The nanobody covered a largely helical surface of an HTH crp-type domain-containing protein from Listeria. One target helix, bearing both hydrophobic and polar side chains, formed the centre of the site, with neighbouring loops and strands at its margins. All structures and binding outcomes described here were computed by a predictive model, and none was measured experimentally.

Target sequence: MEYLDYYRILKKDKFIENMVRQELTGKKRHFQKGDRMPLEKDRILLIDRGALILCNESTFLRCFKMDDYIYAIDPQDNQIGEMALEAAEQTTLREYDAREFLNYLEQKHLLSNFFLQELGKAQKWSYRQTKRVLISAEERVISVLQELVEQFGKEIAQGIVILPKWIKIVTLAKLSGCSRNMASRSIQNLKDKDIITQENMPWQINYKALANLYN

Starting nanobody (VHH) sequence: QVQLQESGGGLVQPGGSLTLSCAASGYTFSNNIVGWFRQAPGKENEGVAAISAFSGETTYADSVKGRFTISRDNAKDTVYLRMNSLKPEDTAIYYCASFDRFNNVPGLNDYWGQGTQVTVSS

Co-folded model of the target and the binder:
Amino acid sequence: MEYLDYYRILKKDKFIENMVRQELTGKKRHFQKGDRMPLEKDRILLIDRGALILCNESTFLRCFKMDDYIYAIDPQDNQIGEMALEAAEQTTLREYDAREFLNYLEQKHLLSNFFLQELGKAQKWSYRQTKRVLISAEERVISVLQELVEQFGKEIAQGIVILPKWIKIVTLAKLSGCSRNMASRSIQNLKDKDIITQENMPWQINYKALANLYN
Amino acid sequence: QVQLQESGGGLVQPGGSLTLSCAASGYTFSNNIVGWFRQAPGKENEGVAAISAFSGETTYADSVKGRFTISRDNAKDTVYLRMNSLKPEDTAIYYCASFDRFNNVPGLNDYWGQGTQVTVSS
Repeated sequence: MEYLDYYRILKKDKFIENMVRQELTGKKRHFQKGDRMPLEKDRILLIDRGALILCNESTFLRCFKMDDYIYAIDPQDNQIGEMALEAAEQTTLREYDAREFLNYLEQKHLLSNFFLQELGKAQKWSYRQTKRVLISAEERVISVLQELVEQFGKEIAQGIVILPKWIKIVTLAKLSGCSRNMASRSIQNLKDKDIITQENMPWQINYKALANLYN
Repeated sequence: QVQLQESGGGLVQPGGSLTLSCAASGYTFSNNIVGWFRQAPGKENEGVAAISAFSGETTYADSVKGRFTISRDNAKDTVYLRMNSLKPEDTAIYYCASFDRFNNVPGLNDYWGQGTQVTVSS
């Protein structure tokens, strides 16, 4: 079995996440919607349920879902120290000491697999951010919605997903860096095209039609 | 004090080539997204090309794909825009801009150069 084939199997099955939950003691944390915590260095968080939003004051930067890791291991990144995590909904997570977590993975011969997994996520996110600086605010709203469908979409019929109730116009505006009116206009355009088919929350979305907008 | 300085603009015939440079002072490009933008007379500012902070991945507006290439030289803190097969509609003031890798919104925690004129005319 080639290394990349093995890596894809481990990632698909959430092998590292499941093993860490079973074998490594972490501090369980519970948050209500709107609760904030600082992004602390030398910690690794693993989300068990719910969602956290990385934020800087009133700006929303990135969403994290179940089975995502959140960490700030590089002390040279001073911008991390001004960031916080906000619970988008009721959220539970496990907090690990970063040194203990990484040593455990090294003992299991999984440290390189973990870093490859996390590097892949970082590269995908970085590319998405780079594309977003070139496009209009309306296009950013659609790009953010595409990302949220990928992260949080729950399929209810072939080609149709629903999103969590916390994903509202104001959420899209904050993640897109635009006004609520701009986000509302972009969403209304998608409703006019029958890409969003539910007027009230939760929205029902034709994710194939959405994915084909703006590539 | 962070400053971005563009250079390399000028007058060129259709089909010609130019390379723009954007040099940073008091600042390091390696942690930021850097983009080129242009504004033609009477038009809104338009994104042209960007290069990522993390992996050097590039992206382009559809109007310039295959003709323009963005690159960076981190040792010189300089970003380049190589423009080939220039058309009259490429005539604009070209600006470089730098964005925090966490903030992808123009106009918020970003830095802009003063611009360099590119004119494509026979």

Residues were numbered sequentially along each chain, without an antibody numbering scheme. In the starting design, binder Ile33 and Phe99 met target Val133, while binder Phe37, Ala50 and Thr59 gathered around target Leu134. CDR2 extended along the same helix, and CDR3 reached outward to target Asp77, Gln79, Arg140 and Gly177. A script chose the substitutions, and each variant was built from and compared with the reference, meaning the best design up to that point.

## Variant 1: Phe99Leu

Phe99Leu, in CDR3, decreased predicted affinity sharply, and the starting design remained the reference. The phenylalanine ring had rested against target Val133. With leucine, the nanobody could not be placed reliably, so no new contacts could be assigned. Both side chains are hydrophobic, which suggested that the reach or flat shape of phenylalanine mattered.

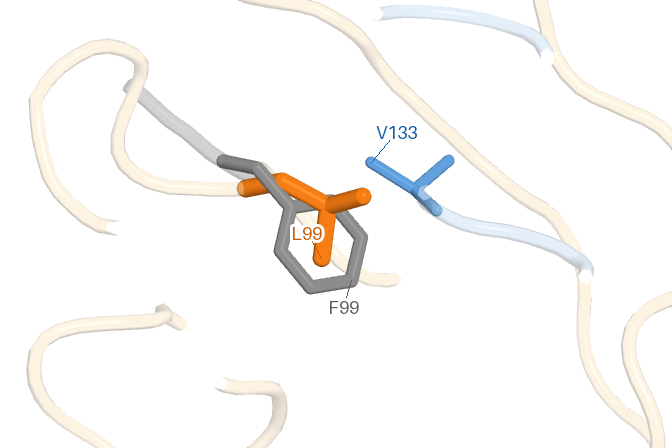
Phe99Leu near target Val133, with the variant superimposed on the earlier pose (old side chain gray, new side chain orange, target residues blue). The close-ups each come from a single predicted structure, whose polar contacts are dashed; only those that persist from model to model count as bonds in the text.

## Variant 2: Glu57Ile

Predicted affinity increased with Glu57Ile in CDR2, and this variant became the reference. Glutamate had contacted target Tyr127, whereas isoleucine lay across Gln123, Ser126 and Tyr127. Binder Thr59 also gained contact with that tyrosine, although binder Phe54 lost target Leu119, Ala122 and Gln123. A branched hydrocarbon probably suited the tyrosine ring and adjacent helix surface better than a carboxylate, which is costly to remove from water.

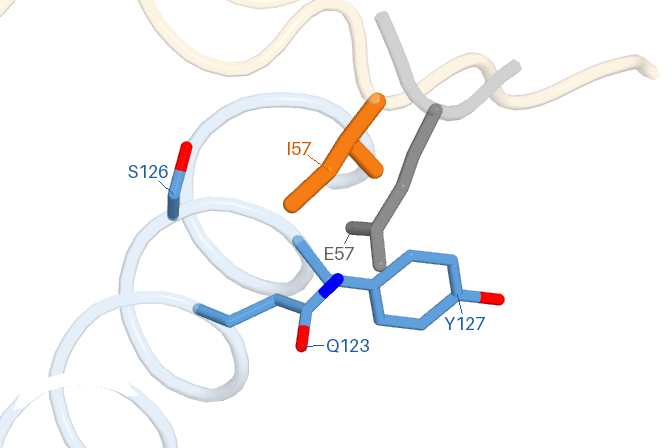
Glu57Ile beside target Gln123, Ser126 and Tyr127.

## Variant 3: Ile57Asp

Ile57Asp, at the same CDR2 position, gave lower predicted affinity and was not retained. Aspartate only grazed target Gln123, Tyr127 and Thr130, and binder Thr59 lost its contact with Tyr127. Binder Phe54 recovered target Leu119 and Gln123, evidently without compensating. The short, charged side chain appeared unable to cover the patch that isoleucine had occupied.

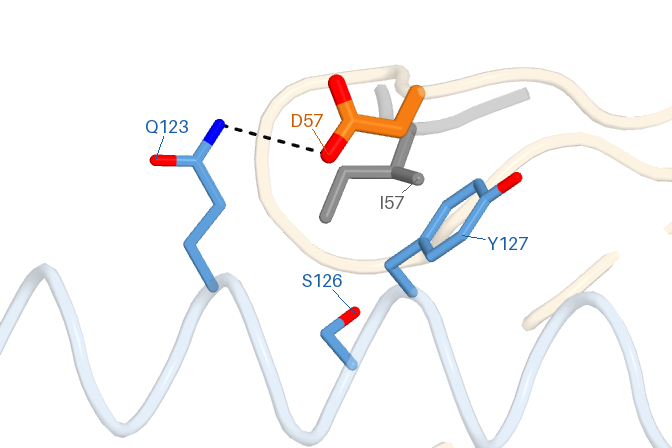
Ile57Asp with target Gln123, Ser126 and Tyr127.

## Variant 4: Val105Leu

The CDR3 substitution Val105Leu left predicted affinity essentially unchanged, so valine was kept. Valine had touched the target's Thr59, in a strand, while leucine lay against target Ser176 and Gly177. Binder Pro106 meanwhile lost Gly177. The longer side chain seemed to redistribute peripheral contacts without net benefit.

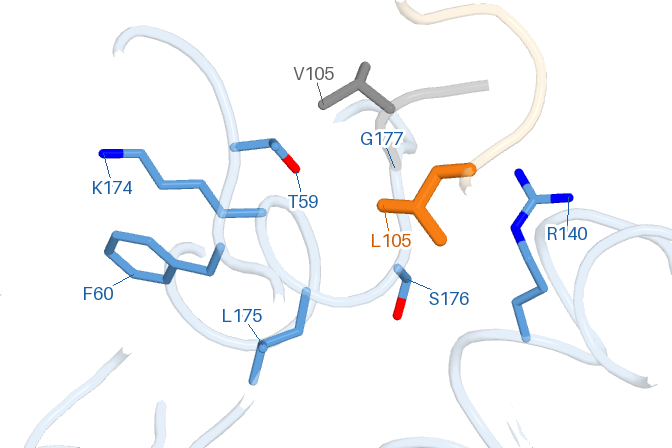
Val105Leu near target Thr59, Ser176 and Gly177, with the earlier binder superimposed on the new pose.

## Variant 5: Val105Ile

With Val105Ile, predicted affinity was similar to that of the reference, which stayed in place. Isoleucine exchanged the target's Thr59 for Gly177, again as binder Pro106 lost that glycine. Binder Asn104 gained contact with target Gln129, including a hydrogen bond to its backbone. Position 105 thus appeared indifferent among these aliphatic side chains.

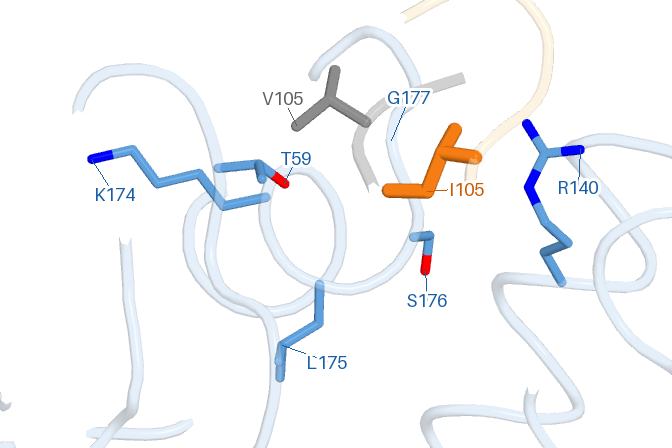
Val105Ile near target Thr59 and Gly177, with the earlier binder overlaid on the new pose.

## Variant 6: Arg101Phe

Arg101Phe in CDR3 made little difference to predicted affinity and was not adopted. The salt bridge to target Asp77 gave way to contacts with Trp125, Ser126 and Gln129, and a hydrogen bond from the binder backbone to Gln129. Binder Phe102 and Asn104 gained contacts, while Ser52, Val105 and Pro106 lost some. New packing along the helix may have offset the missing charge pair.

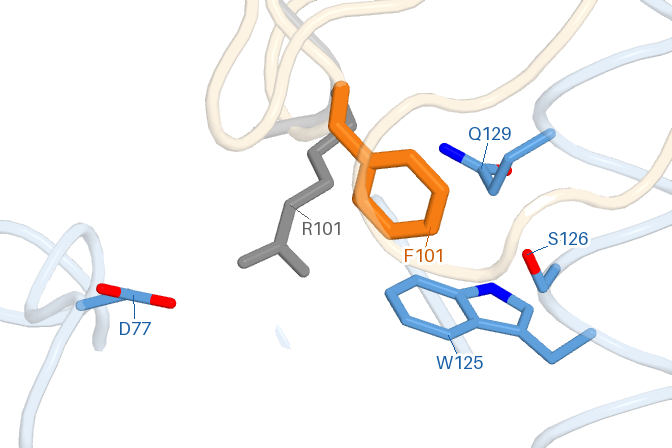
Arg101Phe among target Asp77, Trp125, Ser126 and Gln129.

## Variant 7: Ile33Ser

Predicted affinity was far lower after Ile33Ser in CDR1, and the variant was discarded. Isoleucine had sat against target Gln129, Thr130 and Val133, in the middle of the site. The serine variant yielded no dependable binding geometry. A small polar side chain presumably left this part of the helix without its hydrophobic partner.

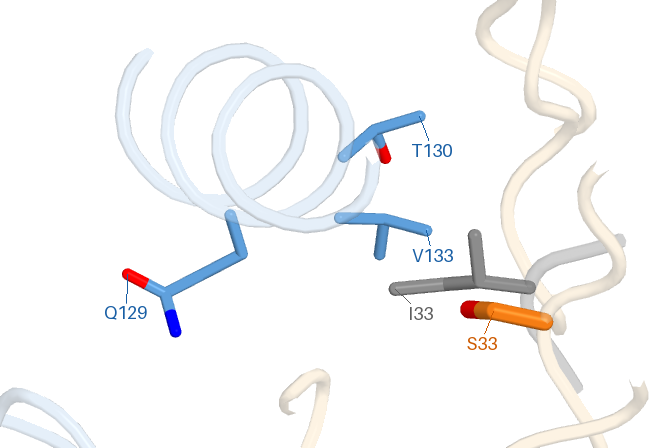
Ile33Ser with target Gln129, Thr130 and Val133.

## Variant 8: Ser52Asn + Phe102Tyr

Ser52Asn + Phe102Tyr, in CDR2 and CDR3 respectively, increased predicted affinity, and both were carried forward. Ser52 had touched target Thr130, whereas Asn52 formed a hydrogen bond to target Ser126. Tyr102 preserved the phenylalanine's contacts with target Leu61, Asp77, Gln79 and Met83 and its backbone hydrogen bond to Asn56, while adding a hydrogen bond to Asp77. Elsewhere, binder Phe54 reached target Asp74, and binder Asn104 lost a hydrogen bond to target Gln129. Each substitution supplied a plausible polar partner, but their contributions could not be separated.

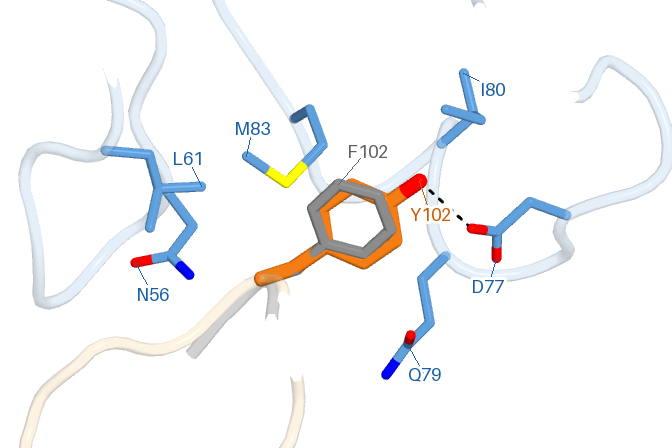
Phe102Tyr among target Asn56, Leu61, Asp77, Gln79 and Met83.

## Variant 9: Asn31Asp

No appreciable change in predicted affinity followed Asn31Asp in CDR1, and asparagine was retained. It had only brushed target Asp77, and aspartate made no persistent contact. The backbone hydrogen bond from binder Tyr102 to target Asn56 was also lost. Position 31 probably lay too far out for the added charge to matter.

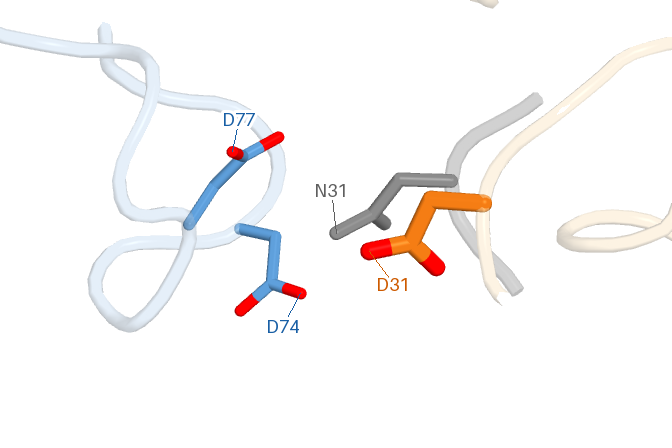
Asn31Asp near target Asp74 and Asp77.

## Variant 10: Asp100Ser

The variant carrying Asp100Ser in CDR3 had higher predicted affinity and became the reference. Aspartate had been hydrogen-bonded to target Gln79, which serine scarcely reached, so the local contacts did not explain the gain. Binder Thr59, however, acquired a hydrogen bond to the backbone of target Thr130. Removing a negative charge near the target's acidic loop, or allowing the nanobody to settle differently, may have helped.

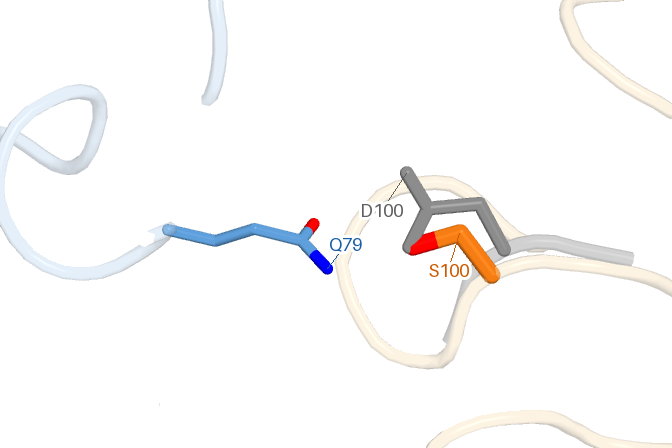
Asp100Ser beside target Gln79.

## Variant 11: Thr59Ser

Predicted affinity held steady with Thr59Ser in the binder's CDR2, and the reference was unchanged. Serine kept contact with target Thr130 and Lys131 but lost Tyr127 and the hydrogen bond to the Thr130 backbone. Binder Val105 regained contact with the target's own Thr59. Neither the threonine methyl group nor that hydrogen bond seemed essential.

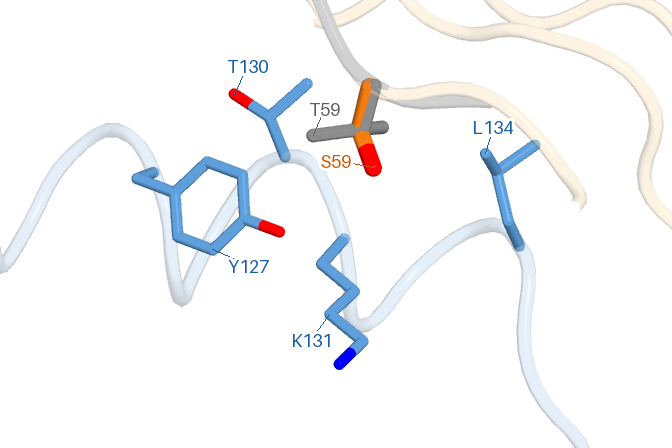
Binder Thr59Ser with target Tyr127, Thr130, Lys131 and Leu134.

## Variant 12: Ile57Val

Ile57Val in CDR2 gave about the same predicted affinity, and isoleucine stayed. Valine still covered target Ser126 and Tyr127 but no longer reached Gln123, and binder Thr59 lost its hydrogen bond to target Thr130. A smaller branched hydrophobe was apparently sufficient for the important part of this patch.

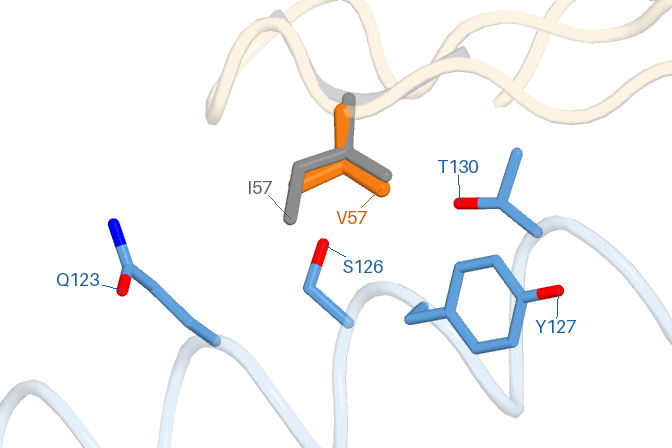
Ile57Val alongside target Gln123, Ser126, Tyr127 and Thr130.

## Variant 13: Pro106Asn

After Pro106Asn in CDR3, predicted affinity was comparable to that of the reference, so proline was kept. Its contacts with target Val133 and Arg140 were replaced by contact with Gly177 and a hydrogen bond to that residue's backbone. Binder Asn103 also formed a hydrogen bond to target Asn56. These polar gains plausibly balanced the lost packing.

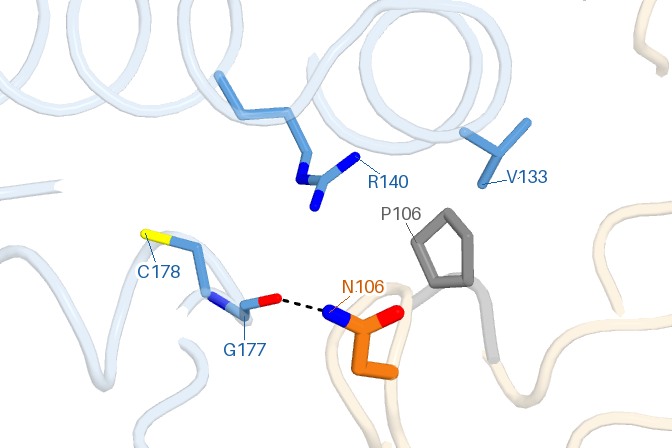
Pro106Asn near target Val133, Arg140 and Gly177.

## Variant 14: Ile57Met + Phe99Trp

Ile57Met + Phe99Trp, spanning CDR2 and CDR3, caused a large decrease in predicted affinity, and neither was kept. Methionine still met target Gln123, Ser126 and Tyr127, and tryptophan still met Val133, so the contacts offered no explanation. The bulkier indole may have fitted poorly, in keeping with the earlier sensitivity of position 99, but a cost from the flexible methionine could not be excluded.

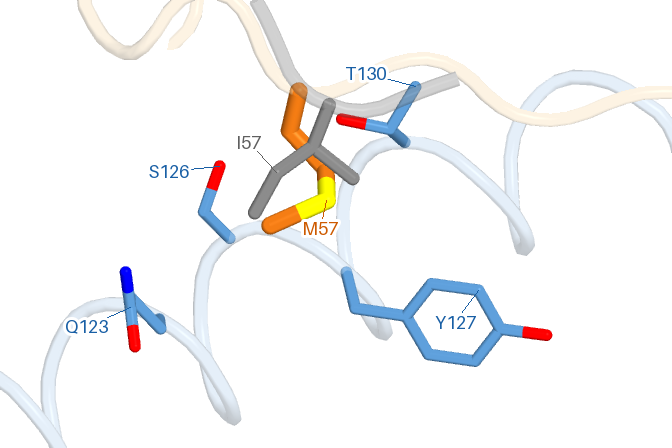
Ile57Met with target Gln123, Ser126, Tyr127 and Thr130.

## Variant 15: Ile57Lys + Asn104Ser

With Ile57Lys + Asn104Ser, in CDR2 and CDR3, predicted affinity was much lower, and the reference stood. Ile57 had covered the patch around target Tyr127, while Asn104 had touched target Gln129 and Val133 and bonded to the Gln129 backbone. The variant's placement was too uncertain to interpret. A charge at position 57, a shorter side chain at position 104, or both could have been responsible.

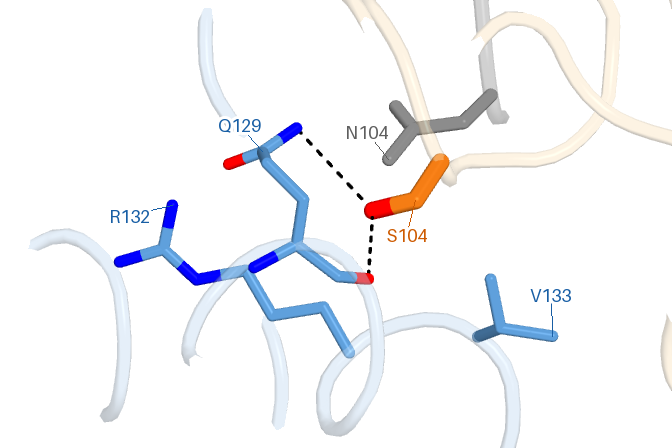
Asn104Ser with target Gln129, Arg132 and Val133.

## Variant 16: Tyr102Lys

Tyr102Lys in CDR3 decreased predicted affinity and was set aside. Lysine preserved the backbone hydrogen bond to target Asn56 and contact with Gln79, and it formed a salt bridge with Glu82. It lost the tyrosine's interactions with target Asp77 and Met83. A charge pair on a flexible side chain apparently could not replace a ring offering both a broad surface and a hydroxyl group.

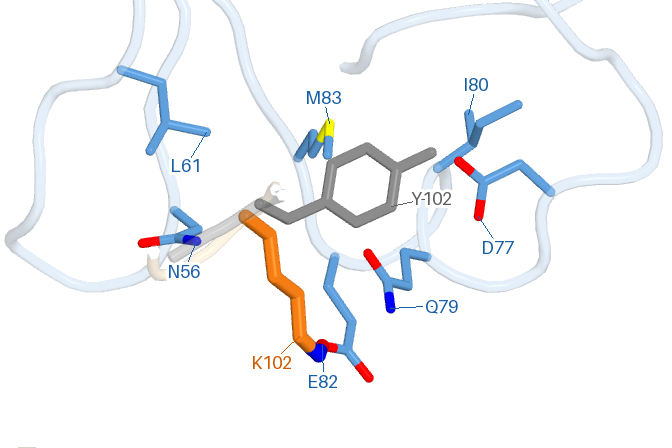
Tyr102Lys among target Asn56, Asp77, Gln79, Glu82 and Met83.

## Variant 17: Asn52Ser + Phe54Leu

The CDR2 pair Asn52Ser + Phe54Leu gave lower predicted affinity and was not carried forward. Serine lost the hydrogen bond to target Ser126 and only skimmed Ser126 and Thr130. Leucine lacked even the marginal contact that Phe54 had made with target Asp74, and the backbone of binder Arg101 lost its hydrogen bond to target Gln129. The result was consistent with a useful role for Asn52, although it did not isolate one.

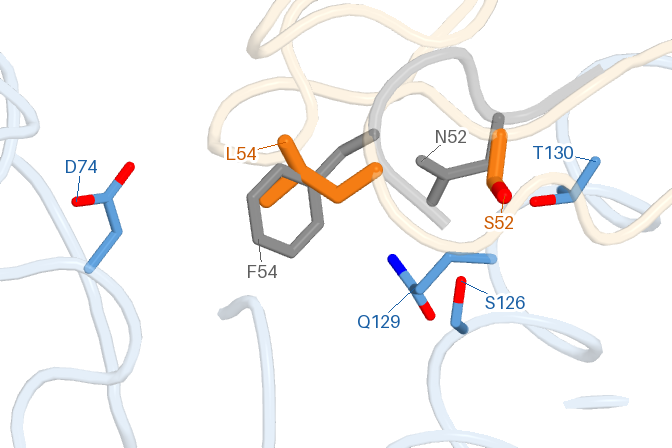
Asn52Ser + Phe54Leu near target Asp74, Ser126, Gln129 and Thr130.

## Variant 18: Ile57Ala

Ile57Ala in CDR2 resulted in lower predicted affinity, leaving the reference in place. Where isoleucine had lain closely against the helix, alanine made only glancing contact with target Ser126, Tyr127 and Thr130. Binder Thr59 gained target Leu134 but lost Tyr127 and its hydrogen bond to Thr130. Since valine had been tolerated, a lone methyl group was probably too small.

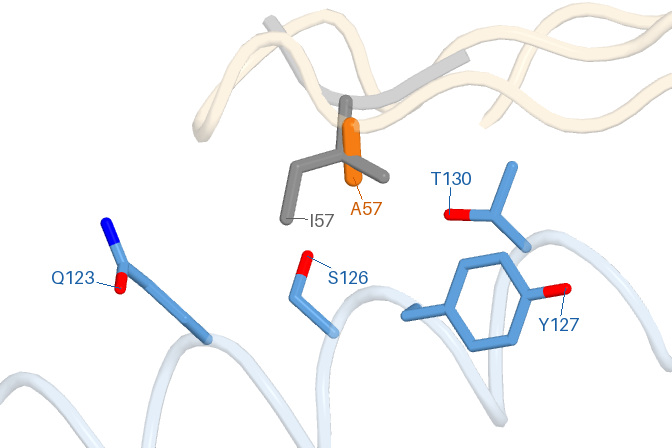
Ile57Ala beside target Gln123, Ser126, Tyr127 and Thr130.

## Final design and preferences of the site

The best design was variant 10, which carried Ser52Asn + Glu57Ile + Asp100Ser + Phe102Tyr. Its predicted affinity was far higher than that of the starting nanobody, and its interface was modelled with confidence.

Final sequence: QVQLQESGGGLVQPGGSLTLSCAASGYTFSNNIVGWFRQAPGKENEGVAAINAFSGITTYADSVKGRFTISRDNAKDTVYLRMNSLKPEDTAIYYCASFSRYNNVPGLNDYWGQGTQVTVSS

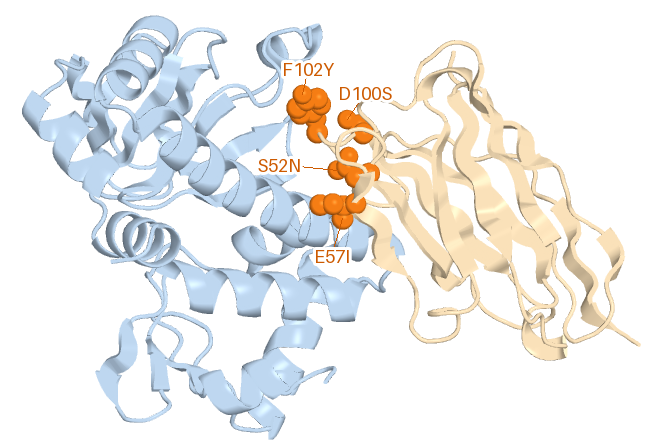
The final complex, with the target in pale blue, the binder in pale orange and side chains differing from the start as orange spheres.

The predictions favored hydrophobic coverage of the target helix from Gln123 to Leu134, with side chains of suitable size. Binder Ile33 and Phe99 appeared to anchor the interface around target Val133, with Phe37 and Ala50, which were never varied, lying against target Leu134. Binder position 57 called for a branched hydrophobe, isoleucine or valine, over target Ser126 and Tyr127.

Around this core, the predictions favored neutral polar groups on the binder: tyrosine at 102 facing target Asp77 and Met83, asparagine at 52 facing target Ser126, and serine rather than aspartate at 100. The gain from Asn52 and Tyr102 was seen only jointly. Binder positions 31, 59, 101, 105 and 106 tolerated the substitutions tried, without benefit.

The changes to avoid, according to the predictions, were serine at 33, leucine at 99, an acidic or very small residue at 57, and lysine at 102. The pairs Ile57Met + Phe99Trp, Ile57Lys + Asn104Ser and Asn52Ser + Phe54Leu were also disfavored, although none of those losses could be assigned to a single substitution.